Q: The target is a DUF4352 domain-containing protein from Microbacterium, with this sequence: MSSASASAPATDETPSPNPSDSATEGSAAPDIDADQPVAKVMRPGSTEAPSHTAEPASTSEPVSYTDGVTLQIMDVTWAEETSQGPGSFPGRPYARLTLRLANASDTAIDLGTAVLTLLDQTSGAVPRVYAAEADVQDFSGTLEPGETTTAVYAFAVPDESRSQITLVVDFDATHTSAVFRGALS

The starting binder is a nanobody, numbered sequentially along its chain: EVQLVESGGGLVQPGGSLRLSCAASGFKFSLSIMSWVRQAPGKGLEWVAVIWASGGNTDYVDSVKGRFTISRDNAKKSLYLQMNSLRAEDTAVYYCARVKGGIISPRRLNIAVRGQGTLVTVSS

Structure prediction before any mutation:
Amino acid sequence: MSSASASAPATDETPSPNPSDSATEGSAAPDIDADQPVAKVMRPGSTEAPSHTAEPASTSEPVSYTDGVTLQIMDVTWAEETSQGPGSFPGRPYARLTLRLANASDTAIDLGTAVLTLLDQTSGAVPRVYAAEADVQDFSGTLEPGETTTAVYAFAVPDESRSQITLVVDFDATHTSAVFRGALS
Amino acid sequence: EVQLVESGGGLVQPGGSLRLSCAASGFKFSLSIMSWVRQAPGKGLEWVAVIWASGGNTDYVDSVKGRFTISRDNAKKSLYLQMNSLRAEDTAVYYCARVKGGIISPRRLNIAVRGQGTLVTVSS
Repeated sequence: MSSASASAPATDETPSPNPSDSATEGSAAPDIDADQPVAKVMRPGSTEAPSHTAEPASTSEPVSYTDGVTLQIMDVTWAEETSQGPGSFPGRPYARLTLRLANASDTAIDLGTAVLTLLDQTSGAVPRVYAAEADVQDFSGTLEPGETTTAVYAFAVPDESRSQITLVVDFDATHTSAVFRGALS
Repeated sequence: EVQLVESGGGLVQPGGSLRLSCAASGFKFSLSIMSWVRQAPGKGLEWVAVIWASGGNTDYVDSVKGRFTISRDNAKKSLYLQMNSLRAEDTAVYYCARVKGGIISPRRLNIAVRGQGTLVTVSS
């Protein structure tokens, strides 16, 4: 009766930038999930589905979780890379996003495995920018109950994509990924 | 060189108001998270308010919510604190500060640079 738990995987895939994960197998092949457009990172020791959920939000509103955790885009600044040398792409435009994660839950959150993916409707996943002048700082460390942290991420968002992006923030094992949709102003 | 210069402190009665100002130079003010922090006599440094780079988002310690307003003018490279309904426990030296990224909490606010401070005394 419940034997068909793992049908052949669906082929709607690839919000994520890279395909080298050919060894990865899905345990189930769910329908398209607009609320979770990027698969969560597998985290060692974590076997349960996330227990805390949040609805997708516009880029101007916070994502609010059922346990009181909130995530918000606080600032967006546009610039072009100017550094020369390895890892830089002079002249490439990018958006610099300042994010705030507030832990109003009663449990600490380990942010050391956080992954952000920015999706653009025309070209798919948008590459990160690590140029020194962007002054980025990933989520890191342990966020205790009652604390807030700020992180800065930069993405090479093409000008034509500014009006509609999807930002997916997978910050730990116990929360579903936060999803923001809308313009980057 | 990085400089933060506070002004606007003084003696005020309980219930009164003051507006603190901070002139900033020597760094990219418009990209910086800025804060007011304070130190009461004989006490440690306490976070009061923080404002993100565009000025559209702010946060406050609970004891000042509804009474204090942080603001900034990126064109003038200036940070402000409007303090209303002042109480004796607000007596402190107030510092303008540039915040290093990461954790923002009363005990773990990472400050990259702060000024020399301006004294606010709330007394009958």

A: Every structure and outcome here reflects how a prediction model sees the interface, and none comes from an experiment.

Q: What does L31Q, in the binder's CDR1, do to the starting design?

A: It leaves predicted binding about the same. Leu31 rests against the target's Thr77, whereas glutamine only grazes Thr77 and Arg96. Giving up that packing has no evident cost, which suggests the leucine side chain contributes little. The starting design remains the reference, the design a new candidate is built on and compared with.

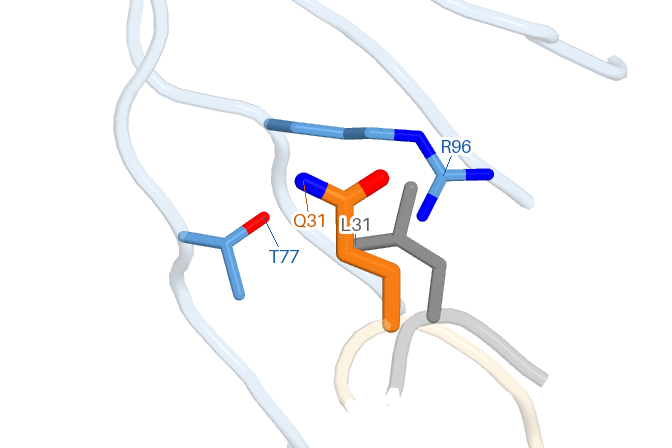
L31Q is shown with the old side chain in gray, the new one in orange, and target residues Thr77 and Arg96 in blue. In every panel, a dashed line is a polar contact in that particular model; the text goes by what most predictions agree on, which may be fewer bonds.

Q: How does S54G in CDR2 fare?

A: This candidate is less likely to bind, by the model. Ser54 hydrogen-bonds to Asp75, on a target strand, through both its backbone and its side chain. With glycine, the model cannot place the binder reliably. A hydroxyl suits a carboxylate partner, so its loss is a plausible cause, perhaps along with a looser loop.

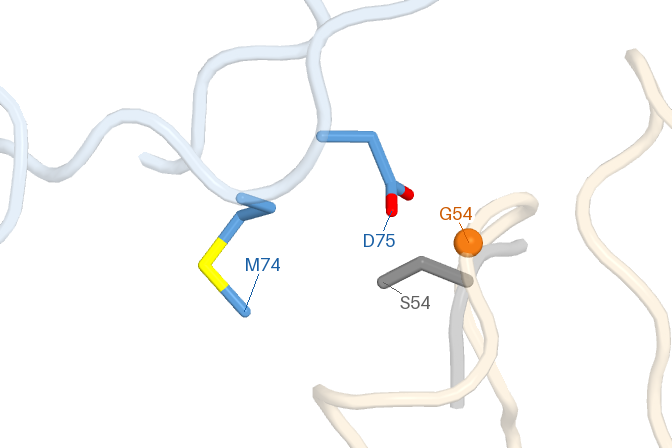
S54G is shown beside target residues Met74 and Asp75.

Q: And W52Y, in the same loop?

A: It is predicted to boost binding. Trp52 lies against the target's Met74, Thr98 and Arg100. Tyrosine keeps the first two and trades Arg100 for Thr150, while the binder's Gly102 gains a backbone hydrogen bond to Thr150. The smaller ring may fit these strands better and let CDR3 settle alongside. This candidate becomes the reference.

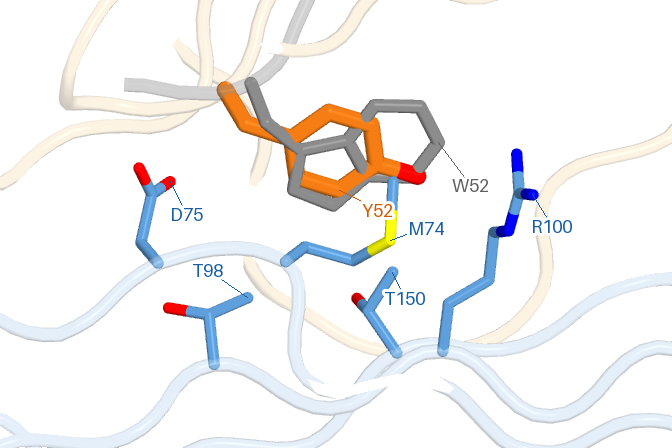
W52Y is shown among target residues Met74, Asp75, Thr98, Arg100 and Thr150.

Q: What happens with S105A in CDR3?

A: By the model, binding is about as likely as before. Ser105 sits against the target's Glu147, while alanine only brushes Glu147 and Thr148, and the binder's Ile103 also loses its packing with Glu147. Those contacts seem dispensable. The reference keeps serine.

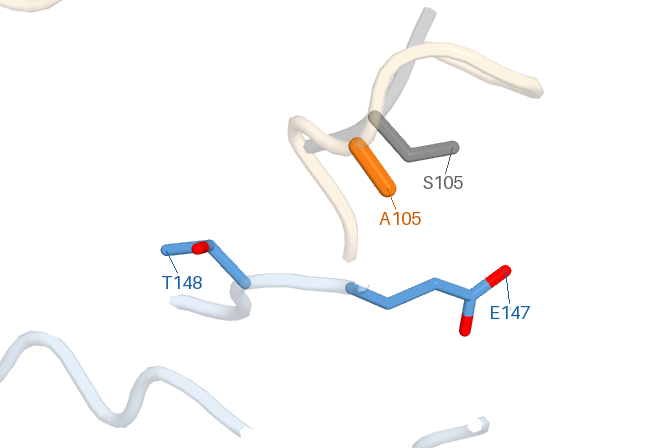
S105A appears next to target residues Glu147 and Thr148.

Q: What about R98N, at the base of CDR3?

A: Predicted binding hardly changes. The binder's Arg98 forms a salt bridge with Asp135 in a target loop, and the shorter, neutral asparagine finds no lasting contact. Salt bridges open to water often contribute little, which may be the case here. Arg98 stays.

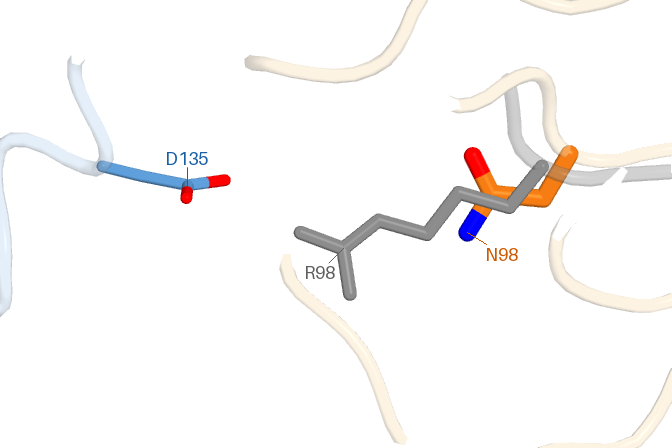
R98N is shown with the target's Asp135.

Q: Back in CDR2, how does N57I compare?

A: It is predicted to diminish binding sharply. Asn57 hydrogen-bonds to the backbone of the target's Met74 and also nestles against that residue. The isoleucine candidate yields no trustworthy arrangement of the complex. Its side chain cannot hydrogen-bond, so it probably leaves that stretch of target backbone without a partner. The reference is unchanged.

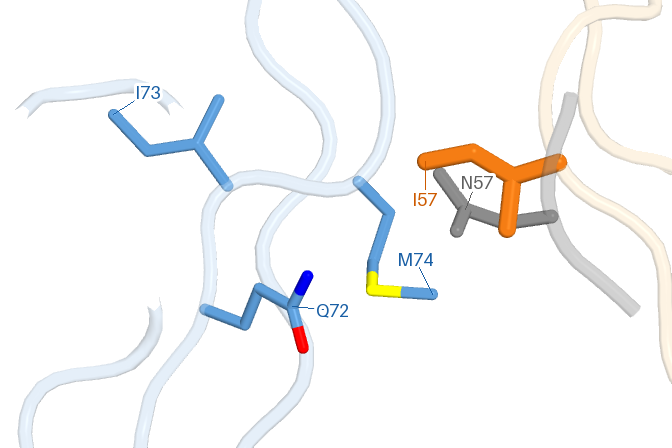
N57I is shown near target residues Gln72, Ile73 and Met74.

Q: What does A53P in CDR2 do?

A: The model makes this candidate more likely to bind. Ala53 offers a backbone hydrogen bond to the target's Asp75. Proline, which has no amide hydrogen, presses against Asp75 instead, and the binder's Arg108 gains packing with the target's Glu147. The ring may hold CDR2 in a suitable shape, outweighing the lost bond. The reference now carries W52Y and A53P.

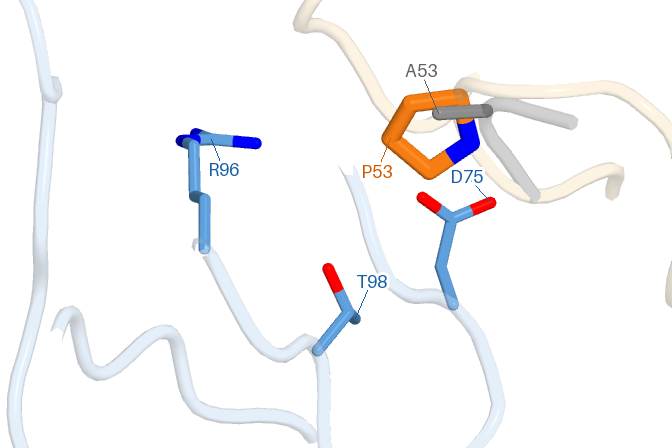
A53P appears with target residues Asp75, Arg96 and Thr98.

Q: With Pro53 in place, what is the result of N57I?

A: Again the candidate is far less likely to bind, by the model, and it is set aside. Asn57 still packs with the target's Met74 and bonds to its backbone in the reference, and isoleucine again leaves the binder's placement uncertain. The nearby proline apparently does not relieve the need for this polar contact.

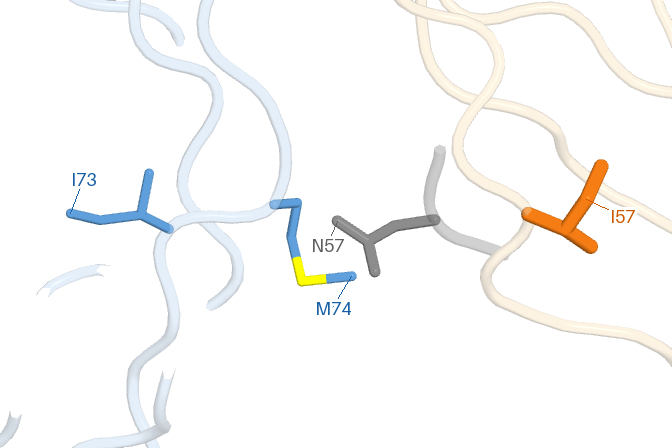
N57I is shown beside target residues Ile73 and Met74.

Q: How about G101D in CDR3?

A: This substitution is predicted to diminish binding greatly. Gly101 only skims the target's Gln137 and Thr150. Aspartate leans on Gln137, while the binder's Arg108 loses its packing with the target's Glu147. These changes alone hardly explain so large an effect, though partly burying a charge without a partner could. The reference keeps glycine.

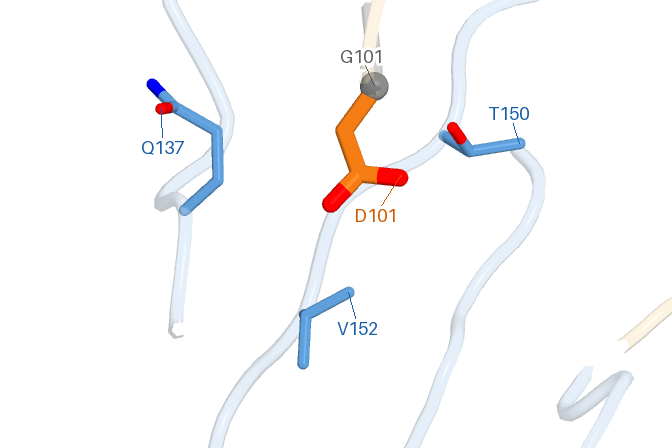
G101D is shown with target residues Gln137, Thr150 and Val152.

Q: What comes of P53S in CDR2?

A: Binding becomes less likely, by the model. Serine stays against the target's Asp75 and restores the backbone hydrogen bond to it. The binder's Leu31 shifts from the target's Arg96 to Thr77, and at the target's Glu147, Ser105 gains a hydrogen bond while Arg108 loses packing. Alanine and serine both bond to Asp75 yet both trail proline, so loop shape seems to matter more. Pro53 stays.

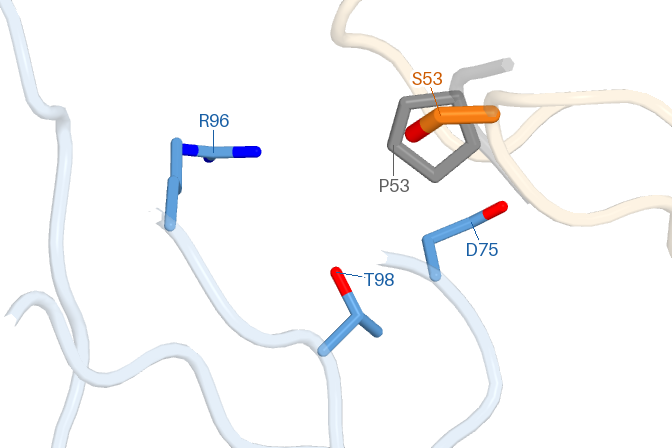
P53S appears beside target residues Asp75, Arg96 and Thr98.

Q: And G101P in CDR3?

A: Proline here is predicted to boost binding. Where glycine makes only glancing contact, Pro101 fits against Gln137 in a target loop and Val152 on a strand, although the binder's Arg108 loses its packing with the target's Glu147. A nonpolar ring suits valine in a way aspartate does not, and it may also steady CDR3. G101P joins W52Y and A53P in the reference.

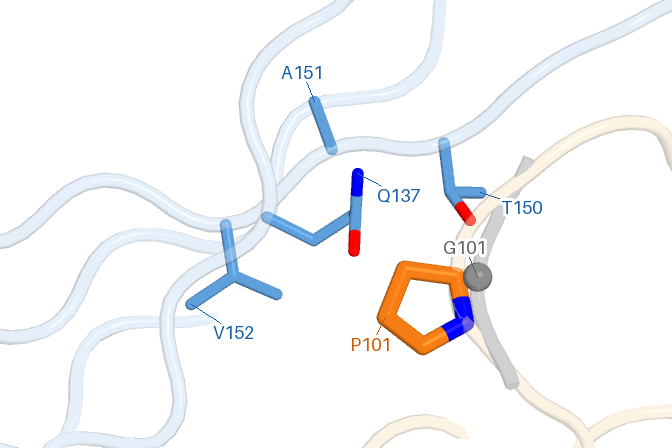
G101P is shown among target residues Gln137, Thr150, Ala151 and Val152.

Q: Further along CDR3, what does S105Y do?

A: By the model, it makes the nanobody less likely to bind. Serine's contact with the target's Glu147 gives way to a backbone-to-backbone hydrogen bond with Thr148. The binder's Ile104 and Pro106 also gain packing, with the target's Thr150 and Glu147 respectively. Those gains do not explain the outcome, but accommodating the large ring may strain the loop. Serine is retained.

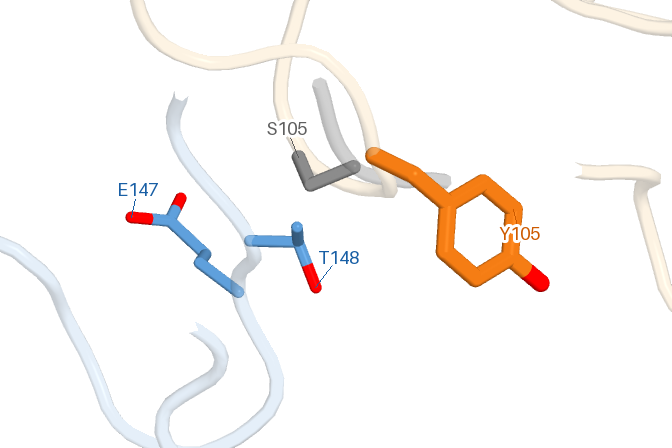
S105Y is shown next to target residues Glu147 and Thr148.

Q: What if Y52W puts tryptophan back into the current reference?

A: That is predicted to diminish binding by a wide margin. Tryptophan keeps tyrosine's contacts with the target's Met74, Thr98 and Thr150 and adds Asp75 and Arg100, so touching more residues need not mean fitting better. The gap is larger than in the earlier comparison, possibly because loops stiffened by proline adapt less readily to the bigger ring. Tyr52 stays.

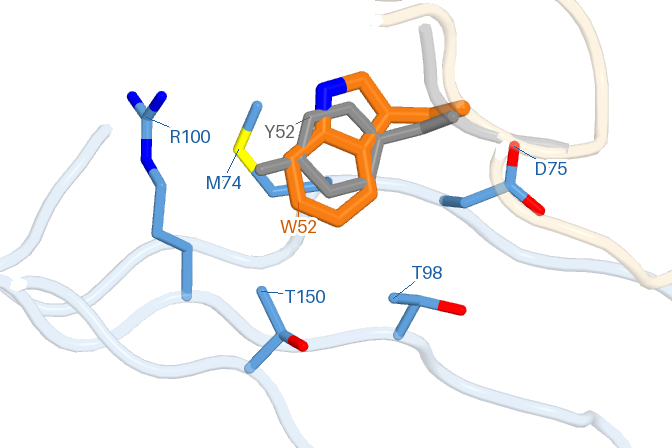
Y52W appears among target residues Met74, Asp75, Thr98, Arg100 and Thr150.

Q: How does Y52T compare with the reference?

A: It is much less likely to bind, by the model, and is not kept. Threonine still meets the target's Met74 and adds packing and a hydrogen bond with Asp75, but no longer reaches Thr98 or Thr150. The binder's Ser105 also loses its packing with the target's Glu147. The new bond seems a poor exchange for a ring that spans the strands.

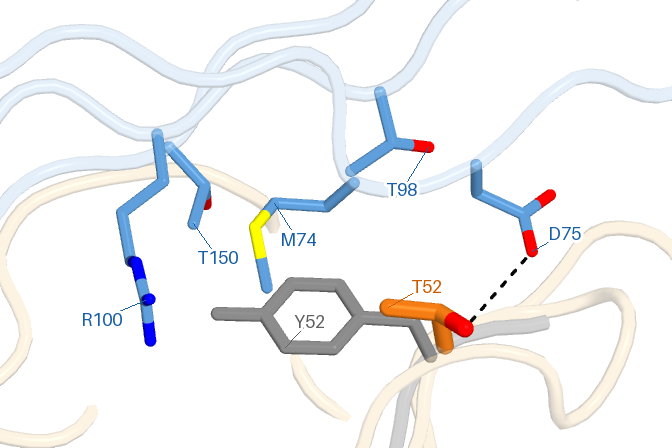
Y52T is shown with target residues Met74, Asp75, Thr98, Arg100 and Thr150.

Q: What is the effect of P101S in CDR3?

A: Serine is predicted to diminish binding. It keeps proline's contact with the target's Gln137 but loses the one with Val152. Aspartate also meets Gln137, so proline's advantage probably lies in nonpolar contact with Val152, a restrained backbone, or both. The reference keeps Pro101.

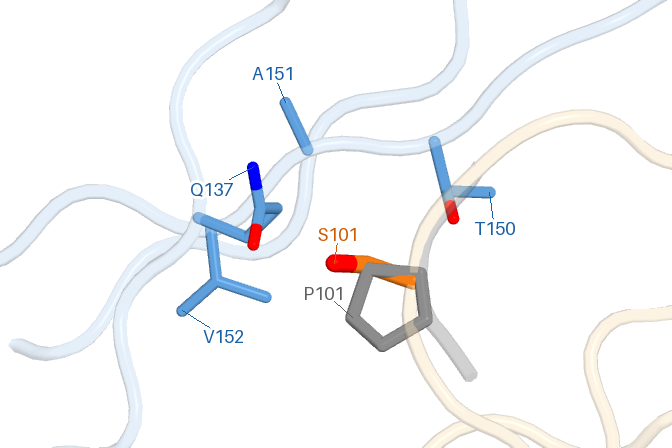
P101S is shown near target residues Gln137, Thr150, Ala151 and Val152.

Q: And Y52Q in CDR2?

A: The model rates this candidate far less likely to bind. Tyrosine covers the target's Met74, Thr98 and Thr150, whereas glutamine gives no dependable structure from which to read contacts. A flexible polar chain presumably cannot replace the flat face of the ring, and tyrosine remains.

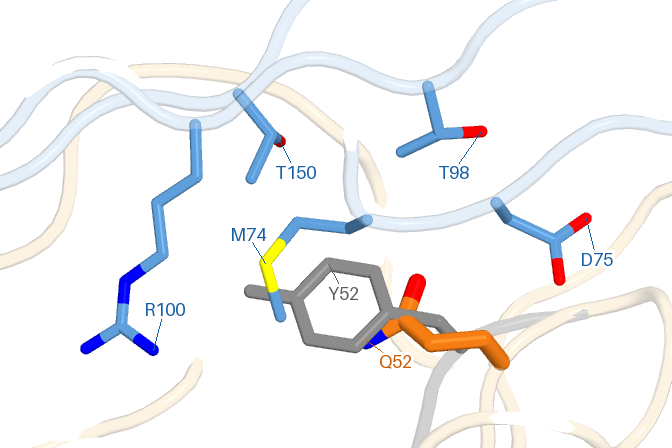
Y52Q appears with target residues Met74, Asp75, Thr98, Arg100 and Thr150.

Q: How does S105M in CDR3 turn out?

A: It is predicted to diminish binding, so the reference stands. Methionine trades serine's contact with the target's Glu147 for packing and a backbone-to-backbone hydrogen bond with Thr148. Tyrosine makes the same bond and also falls behind, while alanine is neutral in an earlier reference. This suggests the position prefers a small side chain.

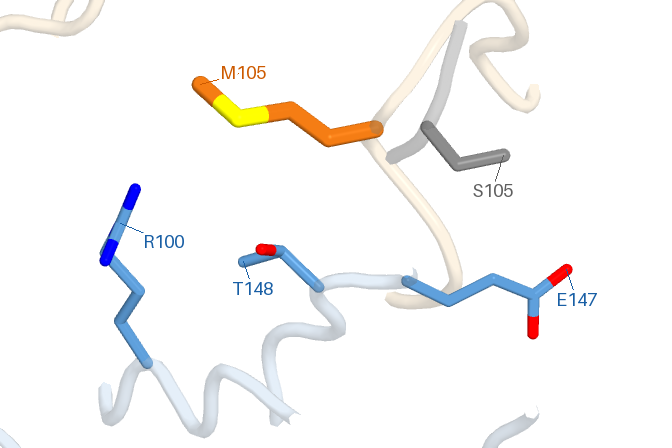
S105M is shown beside target residues Arg100, Glu147 and Thr148.

Q: What does G102T, also in CDR3, do?

A: It leaves the nanobody far less likely to bind, by the model. Gly102 uses its backbone to hydrogen-bond with the target's Thr149 and Thr150, including a bond to the backbone of Thr150. Threonine keeps only the link to Thr149, and the binder's Ser105 loses its packing with the target's Glu147. A branched side chain probably stops the loop from lying close along this strand.

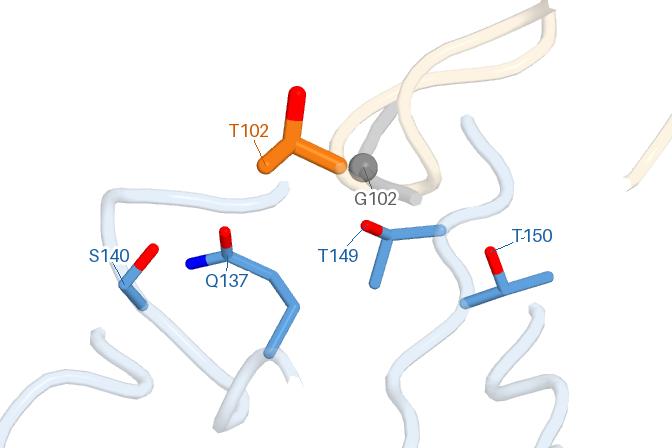
G102T is shown among target residues Gln137, Ser140, Thr149 and Thr150.

Q: Which design comes out best overall?

A: The one carrying W52Y, A53P and G101P. By the model it is far more likely to bind than the starting design, and its interface is predicted with confidence. Its sequence is: EVQLVESGGGLVQPGGSLRLSCAASGFKFSLSIMSWVRQAPGKGLEWVAVIYPSGGNTDYVDSVKGRFTISRDNAKKSLYLQMNSLRAEDTAVYYCARVKPGIISPRRLNIAVRGQGTLVTVSS

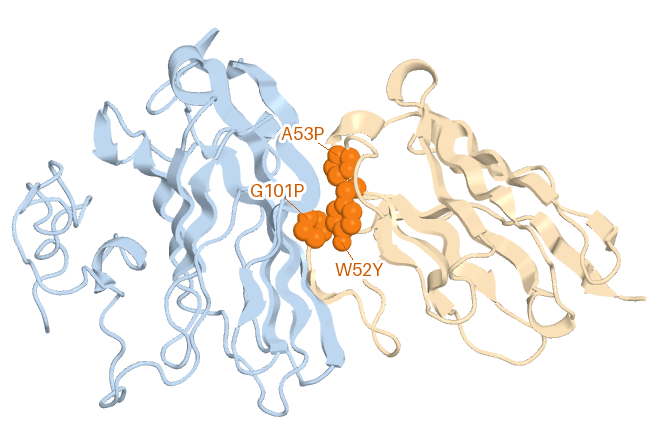
The final complex is shown with the target in pale blue, the binder in pale orange, and the side chains that differ from the start as orange spheres.

Q: So what does this target want from a binder?

A: The predictions favor CDR2 and CDR3 loops that fit closely against the target's strands. In CDR2, that means tyrosine at position 52, lying across the target's Met74, Thr98 and Thr150, and proline at 53. It also means polar side chains with specific partners: Ser54 for the target's Asp75, and Asn57 for the backbone of Met74.

In CDR3, they favor proline at 101, against the target's Gln137 and Val152, glycine at 102, and a small residue at 105. The backbone from Gly102 to Ile104 hydrogen-bonds along the target's Thr148 to Thr150. The binder's Asp59 and Arg108 form salt bridges with the target's Arg100 and Glu147, though no candidate tests their worth. The binder's Leu31 and Arg98 each tolerate the one substitution tried.

The predictions disfavor a larger or nonaromatic residue at 52, glycine at 54, isoleucine at 57, aspartate at 101, threonine at 102, bulk at 105, and serine in place of either proline. Several less favored candidates gain contacts, so a close fit and a suitable loop shape appear to count for more than added contacts alone.